User: The target is a clan AA aspartic protease from the Terrabacteria group: MISGIVKNGRATVNIIFRLTNKPDFTIEFVIDTGFTEFLSLPPAAVTLLGFPFVYEMYANLADNSNVILPVHQGNIIWNGEEREVNVLATGKRPLLGTALLDGYELVIQFIEGGLVTIDELYRNPV

The starting design is a 63-residue minibinder: PARFRLEFFEIEKPDDDTGRMAIFNVMRITSEDTGEYIFGEAKDGEIPVLELDDVDRFLEANS

Folding the sequences together gives this model.
């Protein structure tokens, strides 16, 4: 189970990053169900923590503008296990997208300090 | 658990070029164990700006 809290109307969770030749870091992410990738971080954070570049992607934003977004790779602790995920170098704040939530149930108690929980969707064991 | 936390803030201060109040996006590194500010010495009412070269050397020394 992954848990977090609601702050200022935003559902947040903390993610631990495992870094090459640097100590582990925790970053607070805002859950954004309209963001379809794994994670995004401000470009300055990607530079500071040294996430390796993988490729560029083209994206069309909601205002119909076209952008080129650098995609990097991060190694995180997710549901108790190490996991490699894409990290987009964009935006002003850390965002957690639906690609990371795939196969999970998200529950948000929308009140200040409310509980956020992320649990694996269960299928009956055989 | 992680040893450090990377945090993101907005601060409001005069732009050096225009003198007008502007919002700046800044980062802070803190110790998860102690909560102490790791980089620079914090003063009342100030949020230190990260110098990437100094931070990078610190992180490598503590990897």
């Amino acid at each position: 189970m992954i848990s977090g809290i609601v702050k200022n109307g935003r559902a947040t969770v903390n993610i631990i990053f495992r870094l090459t030749n640097k100590p582990d870091f925790t970053i607070e992410f805002v859950i954004d169900t309209g963001f379809t990738e794994f994670l995004s971080l401000p470009p300055a954070a990607v530079t500071l923590l040294g996430f390796p570049f993988v490729y560029e992607m083209y994206a069309n934003l909601a205002d119909n503008s076209n952008v080129i977004l650098p995609v990097h790779q991060g190694n995180i602790i997710w549901n108790g296990e190490e996991r490699e995920v894409n990290v987009l170098a964009t935006g002003k704040r850390p965002l957690l997208g639906t690609a990371l939530l795939d196969g999970y149930e998200l529950v948000i108690q929308f009140i200040e300090g409310g509980l956020v929980t992320i649990d694996e969707l269960y299928r009956n064991p055989v | 658990p992680a040893r450090f936390r990377l945090e993101f803030f907005e601060i409001e201060k005069p732009d050096d070029d225009t003198g007008r109040m502007a919002i700046f996006n800044v980062m802070r590194i803190t110790s998860e164990d102690t909560g102490e500010y790791i980089f620079g010495e914090a003063k009342d009412g100030e949020i230190p700006v990260l110098e990437l070269d100094d931070v990078d050397r610190f992180l490598e020394a503590n990897s």

How does it sit on the target?

Advisor: The structures are models and every effect on binding is an estimate, with none of it tested by experiment. The binder's first strand pairs with a target strand, Phe4 and Leu6 making backbone hydrogen bonds to target Thr26. Binder Ala2, Phe4, Leu6, Ile29 and Leu59 gather around target Phe25. Binder Leu6, Phe8, Met27 and Val55 rest against the target's helical stretch from Pro43 to Leu49.

User: Is it true that Leu50Ile would leave binding unaffected?

Advisor: Yes, predicted binding is essentially unaffected. Leu50, in a binder loop, has no lasting target contact, and the similarly hydrophobic isoleucine only grazes target Leu48. Binder Met27 and Ile29 gain packing on that leucine while Leu6 loses target Phe25 and Ala45, so the changes may cancel. The starting design stays.

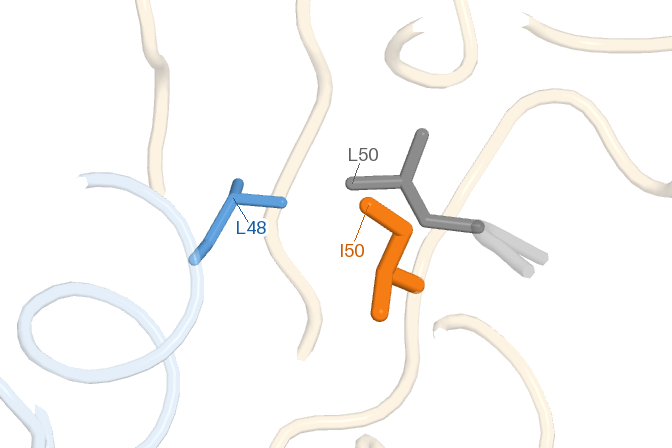
Leu50Ile beside target Leu48, with the old side chain gray, the new one orange and the target blue. In every panel, a dashed line is a polar contact in that particular model; the text follows the consensus of the predictions, so the two can differ.

User: What verdict would you give Ser63Ala?

Advisor: Neutral; modelled binding is flat. The binder's last residue lies against target Asn21 and Lys22 as either serine or alanine, suggesting that the hydroxyl adds little. Ser63 is retained.

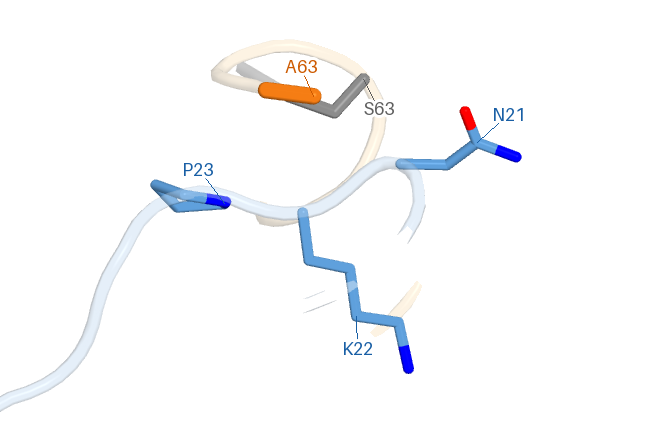
Ser63Ala with target Asn21, Lys22 and Pro23.

User: Does Ile11Val compromise recognition of the target?

Advisor: No, recognition is predicted to be about the same. The mutation trims a carbon from a first-strand side chain that engages the target neither before nor after. It is not carried forward.

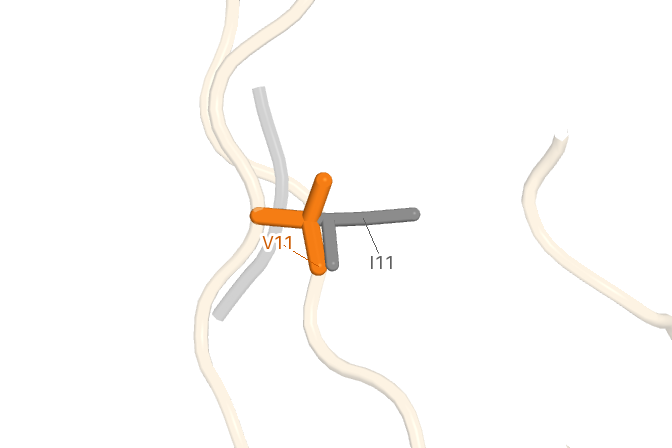
Ile11Val, with no target residue near enough to show.

User: Is the Asn62Phe variant a stronger or weaker binder than the best design so far?

Advisor: Much stronger, by prediction. Local contacts don't explain it: Asn62, in the binder's helix, brushes target Pro23, and phenylalanine has no steady partner on the target. Elsewhere, binder Asp44 gains a salt bridge to target Lys92 and binder Leu50 meets target Leu48, though binder Leu6 loses some packing. The benefit may be indirect. This variant becomes the best design so far.

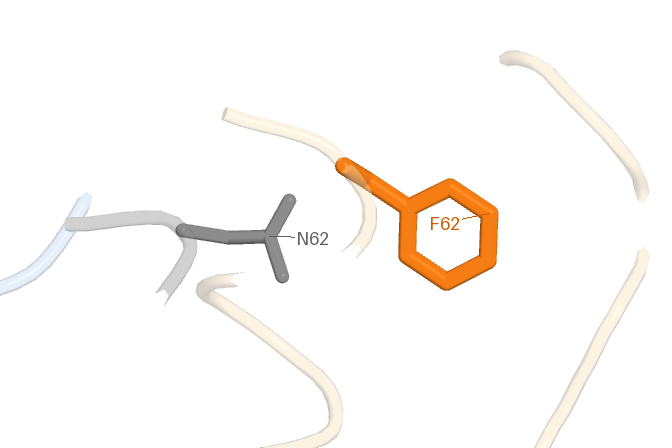
Asn62Phe, with the old binder laid onto the new pose and no target residue in range.

User: Does Ile47Glu make this binder stickier?

Advisor: No, it is expected to be far less sticky. Ile47, in a binder loop, packs against target Ala44, whereas the glutamate finds no stable contact in this variant. The pose shifts, the bridge to target Lys92 goes, and binder Leu50 and Leu52 leave target Leu48. That wider rearrangement may account for the cost. The variant is set aside.

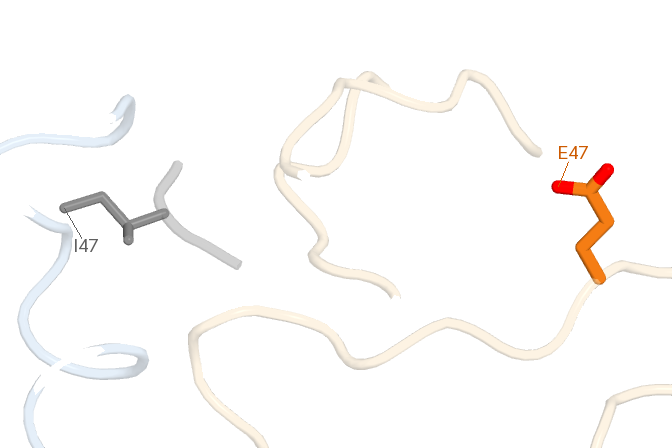
Ile47Glu, with the old binder overlaid on the new pose and no target residue close by.

User: Would Pro1Met + Pro14Arg + Asn25Asp + Phe62Asn leave binding unaffected?

Advisor: No, computed binding drops sharply. On the binder's second strand, Asn25 only skims target Lys92, while aspartate packs against it and pairs with target Arg93. Binder Met1 touches the target only lightly, and position 14 stays clear of it. Binder Asp44 loses its bridge to target Lys92. Undoing Phe62 could contribute, but the mutations can't be separated here, and none is kept.

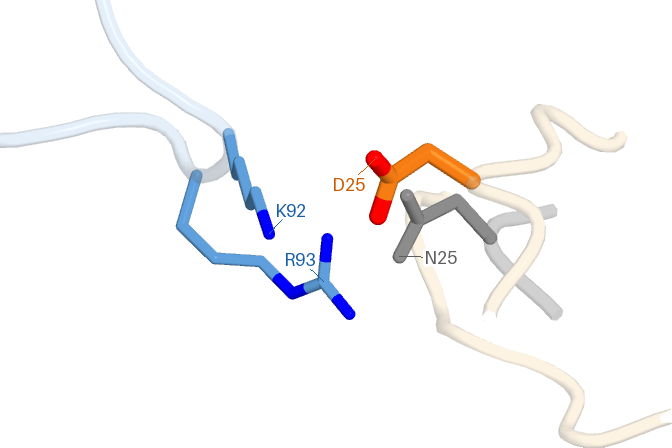
Asn25Asp with target Lys92 and Arg93.

User: What is the verdict on Arg5Glu?

Advisor: Unfavourable; predicted binding goes down. Arg5, on the binder's pairing strand, lightly touches target Phe25 and Thr26, and glutamate just reaches target Asn14 and Thr26. The pose shifts, taking binder Met27 off target Ala44 and binder Ile29 off target Phe25. The charge reversal may therefore act through lost packing elsewhere. Arg5 stays.

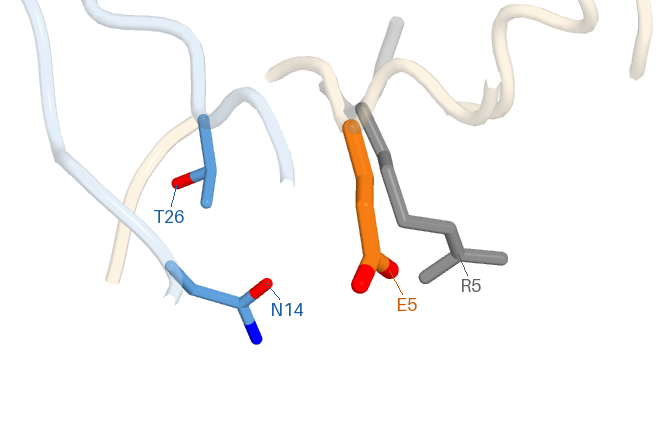
Arg5Glu near target Asn14 and Thr26.

User: Does Glu7Asp + Ile47Glu compromise recognition?

Advisor: No, modelled recognition improves. Where binder Ile47 meets only target Ala44, Glu47 now lies against target Pro43 and Ala44 and hydrogen-bonds to the Ala44 backbone. A carboxylate suits the start of a helix, where backbone NH groups are exposed. Binder position 7 has no steady target contact with either acid, yet Ile47Glu alone scores poorly, so the shorter Asp7 seems to help indirectly. Both mutations are carried forward.

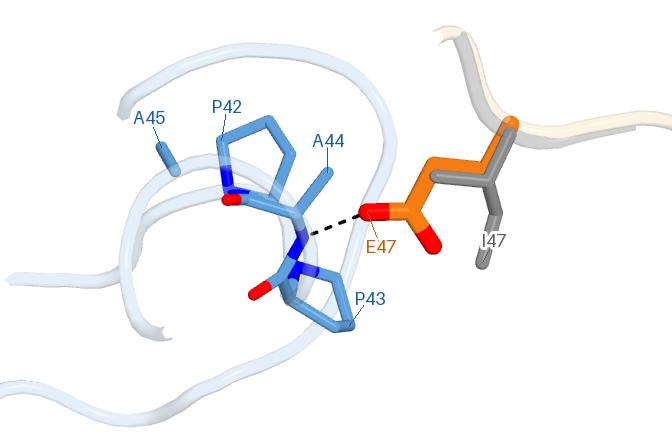
Ile47Glu with target Pro42, Pro43, Ala44 and Ala45.

User: Is Phe4Tyr + Phe9Tyr + Val55Glu + Leu59Gln stronger or weaker than the best design so far?

Advisor: Far weaker in the prediction. Binder Tyr4 keeps the packing on target Pro23 and Phe25, and binder Tyr9 merely grazes target Arg93. In the binder's helix, Glu55 trades target Leu48 for Ala44, and Gln59 gives up target Lys22, Pro23 and Phe25. Binder Glu47 also loses its hold. Putting polar side chains at hydrophobic contacts is a plausible cause, though no single mutation is isolated. The variant is dropped.

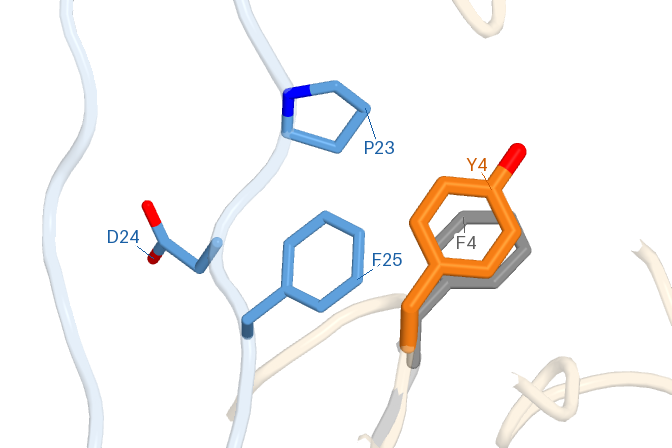
Phe4Tyr with target Pro23, Asp24 and Phe25.

User: Does Glu51Asp make the binder stickier?

Advisor: No, it is predicted to be much less sticky. Neither acid in this binder loop holds on to the target, so direct contacts offer no explanation. Farther off, binder Leu6 loses target Phe25 and Leu49, and binder Arg5 approaches the likewise positive target Lys7. The best design so far is unchanged.

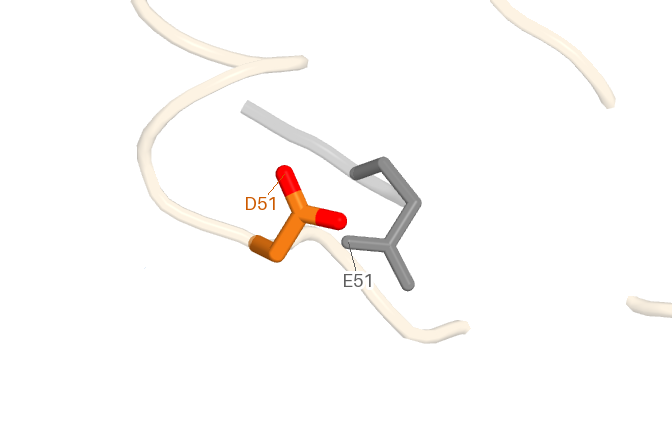
Glu51Asp, with no target residue within drawing distance.

User: Is it true that Leu6Trp + Asp44Tyr + Val55Tyr + Leu59Phe would leave binding unchanged?

Advisor: No, expected binding falls steeply. Binder Trp6 keeps leucine's partners and adds target Ala45 and Leu48, while binder Tyr55 adds target Lys22 and a hydrogen bond to the target's Leu48 backbone. However, binder Phe59 retains only target Phe25, binder Tyr44 loses a light touch on target Lys92, and binder Glu47 comes off target Ala44. The larger rings may disturb the surrounding fit. None is adopted.

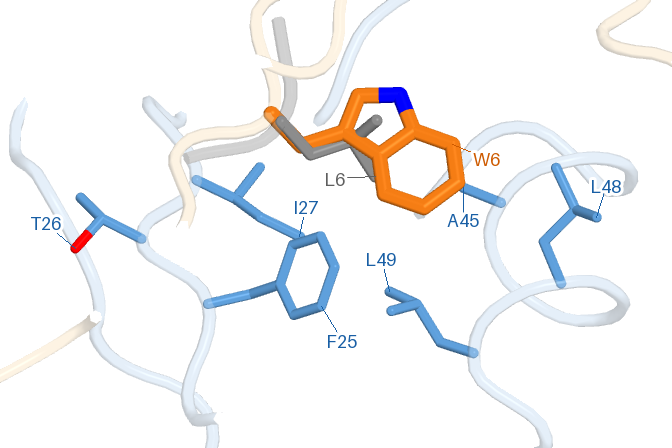
Leu6Trp among target Phe25, Ile27, Ala45, Leu48 and Leu49.

User: How would you judge Arg3Val + Phe8Val + Asn25Glu + Met27Trp?

Advisor: Very unfavourable; computed binding goes far down. Binder Phe8 spans target Pro42, Ala45 and Pro94, but the small valine only skims target Arg93 and Pro94. Binder Trp27 swaps target Leu48 for Pro42. Binder Val3 gains target Pro23 and binder Glu25 bridges to target Arg93, while binder Glu47 loses its hydrogen bond. Removing the Phe8 ring may matter, although the mutations come together. All are discarded.

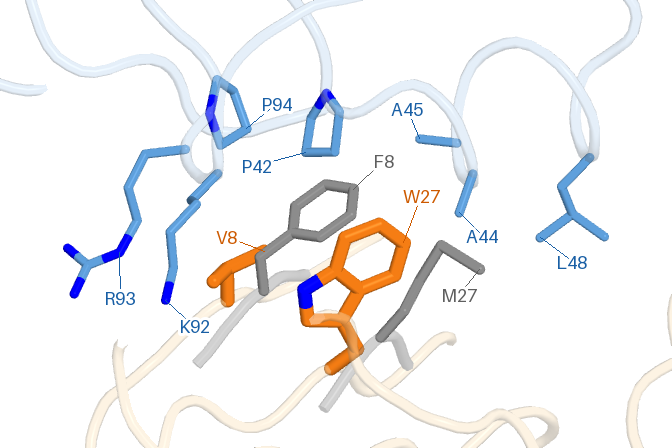
Phe8Val and Met27Trp with target Pro42, Ala44, Ala45, Leu48, Lys92, Arg93 and Pro94.

User: Does Phe4Leu compromise recognition?

Advisor: Yes, predicted recognition is badly compromised. Leucine still meets target Pro23 and Phe25, and the strand still pairs with target Thr26. But binder Ala2 loses its packing on target Asp24, Phe25 and Thr26, which suggests that the aromatic ring helps seat the binder's N-terminal end. Phe4 stays.

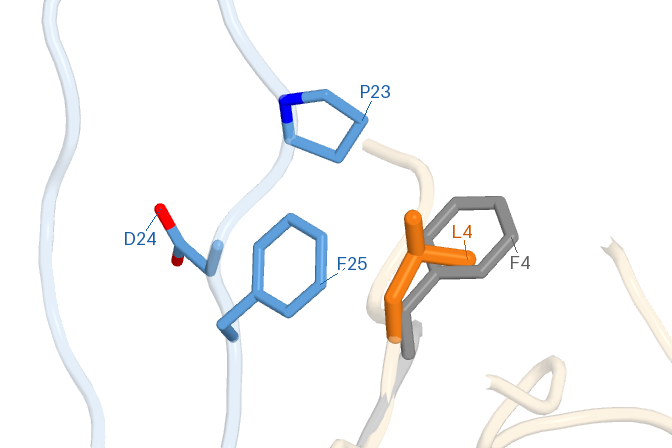
Phe4Leu beside target Pro23, Asp24 and Phe25.

User: Is Val49Tyr + Leu52Ile stronger or weaker than the best design so far?

Advisor: Much weaker, as modelled. In the binder's loop, Val49 brushes target Ala44 and tyrosine makes no lasting contact. In its helix, Leu52 rests on target Leu48, whereas isoleucine meets target Pro42. Binder Glu47 loses target Pro43 and its hydrogen bond. Either the added bulk or the altered branching could unsettle this region, and neither mutation is kept.

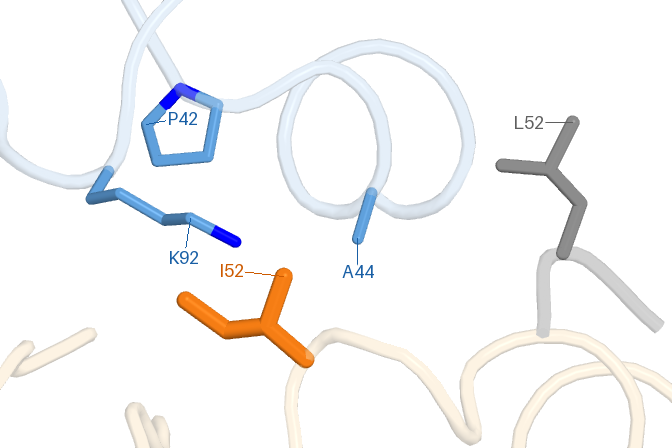
Leu52Ile with target Pro42, Ala44 and Lys92, the old binder laid onto the new pose.

User: Does Asn25Asp + Phe39Glu + Glu51Asp + Phe62Asn make the binder stickier?

Advisor: Yes, it is predicted to be stickier. Binder Asp25 turns a glancing contact with target Lys92 into a salt bridge, and binder Ile29 gains target Leu48. Binder positions 39, 51 and 62 have no steady target contact before or after. The charge pairing may help, but Asn25Asp, Glu51Asp and Phe62Asn each appear in a variant that fares far worse, so the credit belongs to the combination in this setting. All four are carried forward.

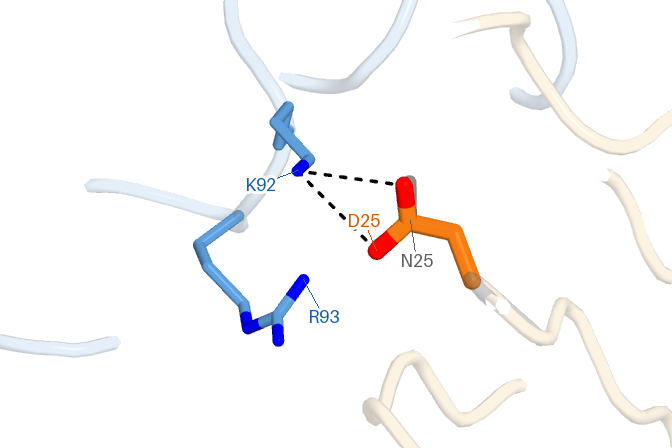
Asn25Asp alongside target Lys92 and Arg93.

User: Would Leu52Val leave binding unaffected?

Advisor: Yes, computed binding is essentially level. The smaller valine in the binder's helix still reaches target Leu48. Binder Asp56 gains a salt bridge to target Lys22, perhaps offsetting the packing that binder Met27 and Ile29 lose on the target helix. Leu52 is retained.

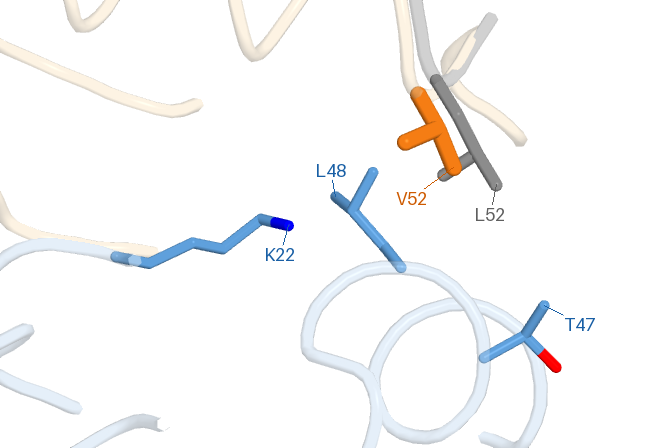
Leu52Val with target Lys22, Thr47 and Leu48.

User: Which design comes out best overall?

Advisor: The one carrying Glu7Asp + Asn25Asp + Phe39Glu + Ile47Glu + Glu51Asp, with position 62 back to asparagine. It is predicted to bind far better than the start, and its interface is modelled with confidence.

Its sequence is: PARFRLDFFEIEKPDDDTGRMAIFDVMRITSEDTGEYIEGEAKDGEEPVLDLDDVDRFLEANS

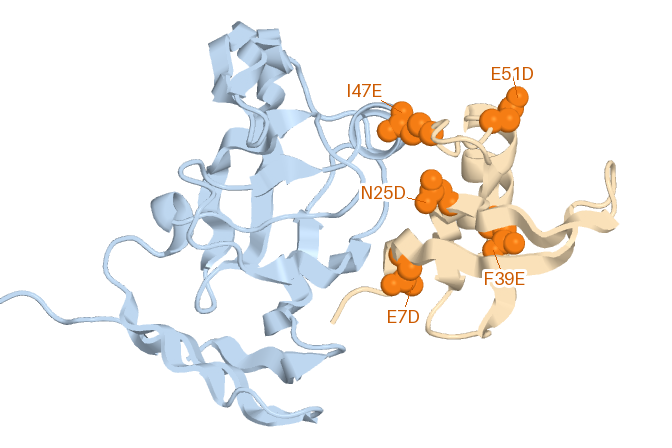
The whole final complex, target pale blue and binder pale orange, with side chains that differ from the start as orange spheres.

User: What does this target want from a binder?

Advisor: The predictions favour a strand paired with the backbone of target Thr26, with hydrophobic cover around target Phe25 and Leu48. On the binder, that means phenylalanine at 4 and 8, leucine at 6, and nonpolar support from Ala2, Met27, Ile29, Leu52, Val55 and Leu59, with valine tolerated at 52. At the rim, they favour binder Asp25 facing target Lys92 and binder Glu47 at the start of the target helix, though both depend on the accompanying mutations.

They disfavour leucine at binder position 4 and charge reversal at 5, along with combinations that shrink Phe8, make 55 and 59 polar, or crowd the interface with larger rings. An added contact doesn't ensure better predicted binding, and positions away from the target can matter greatly, so each mutation needs judging within the whole design.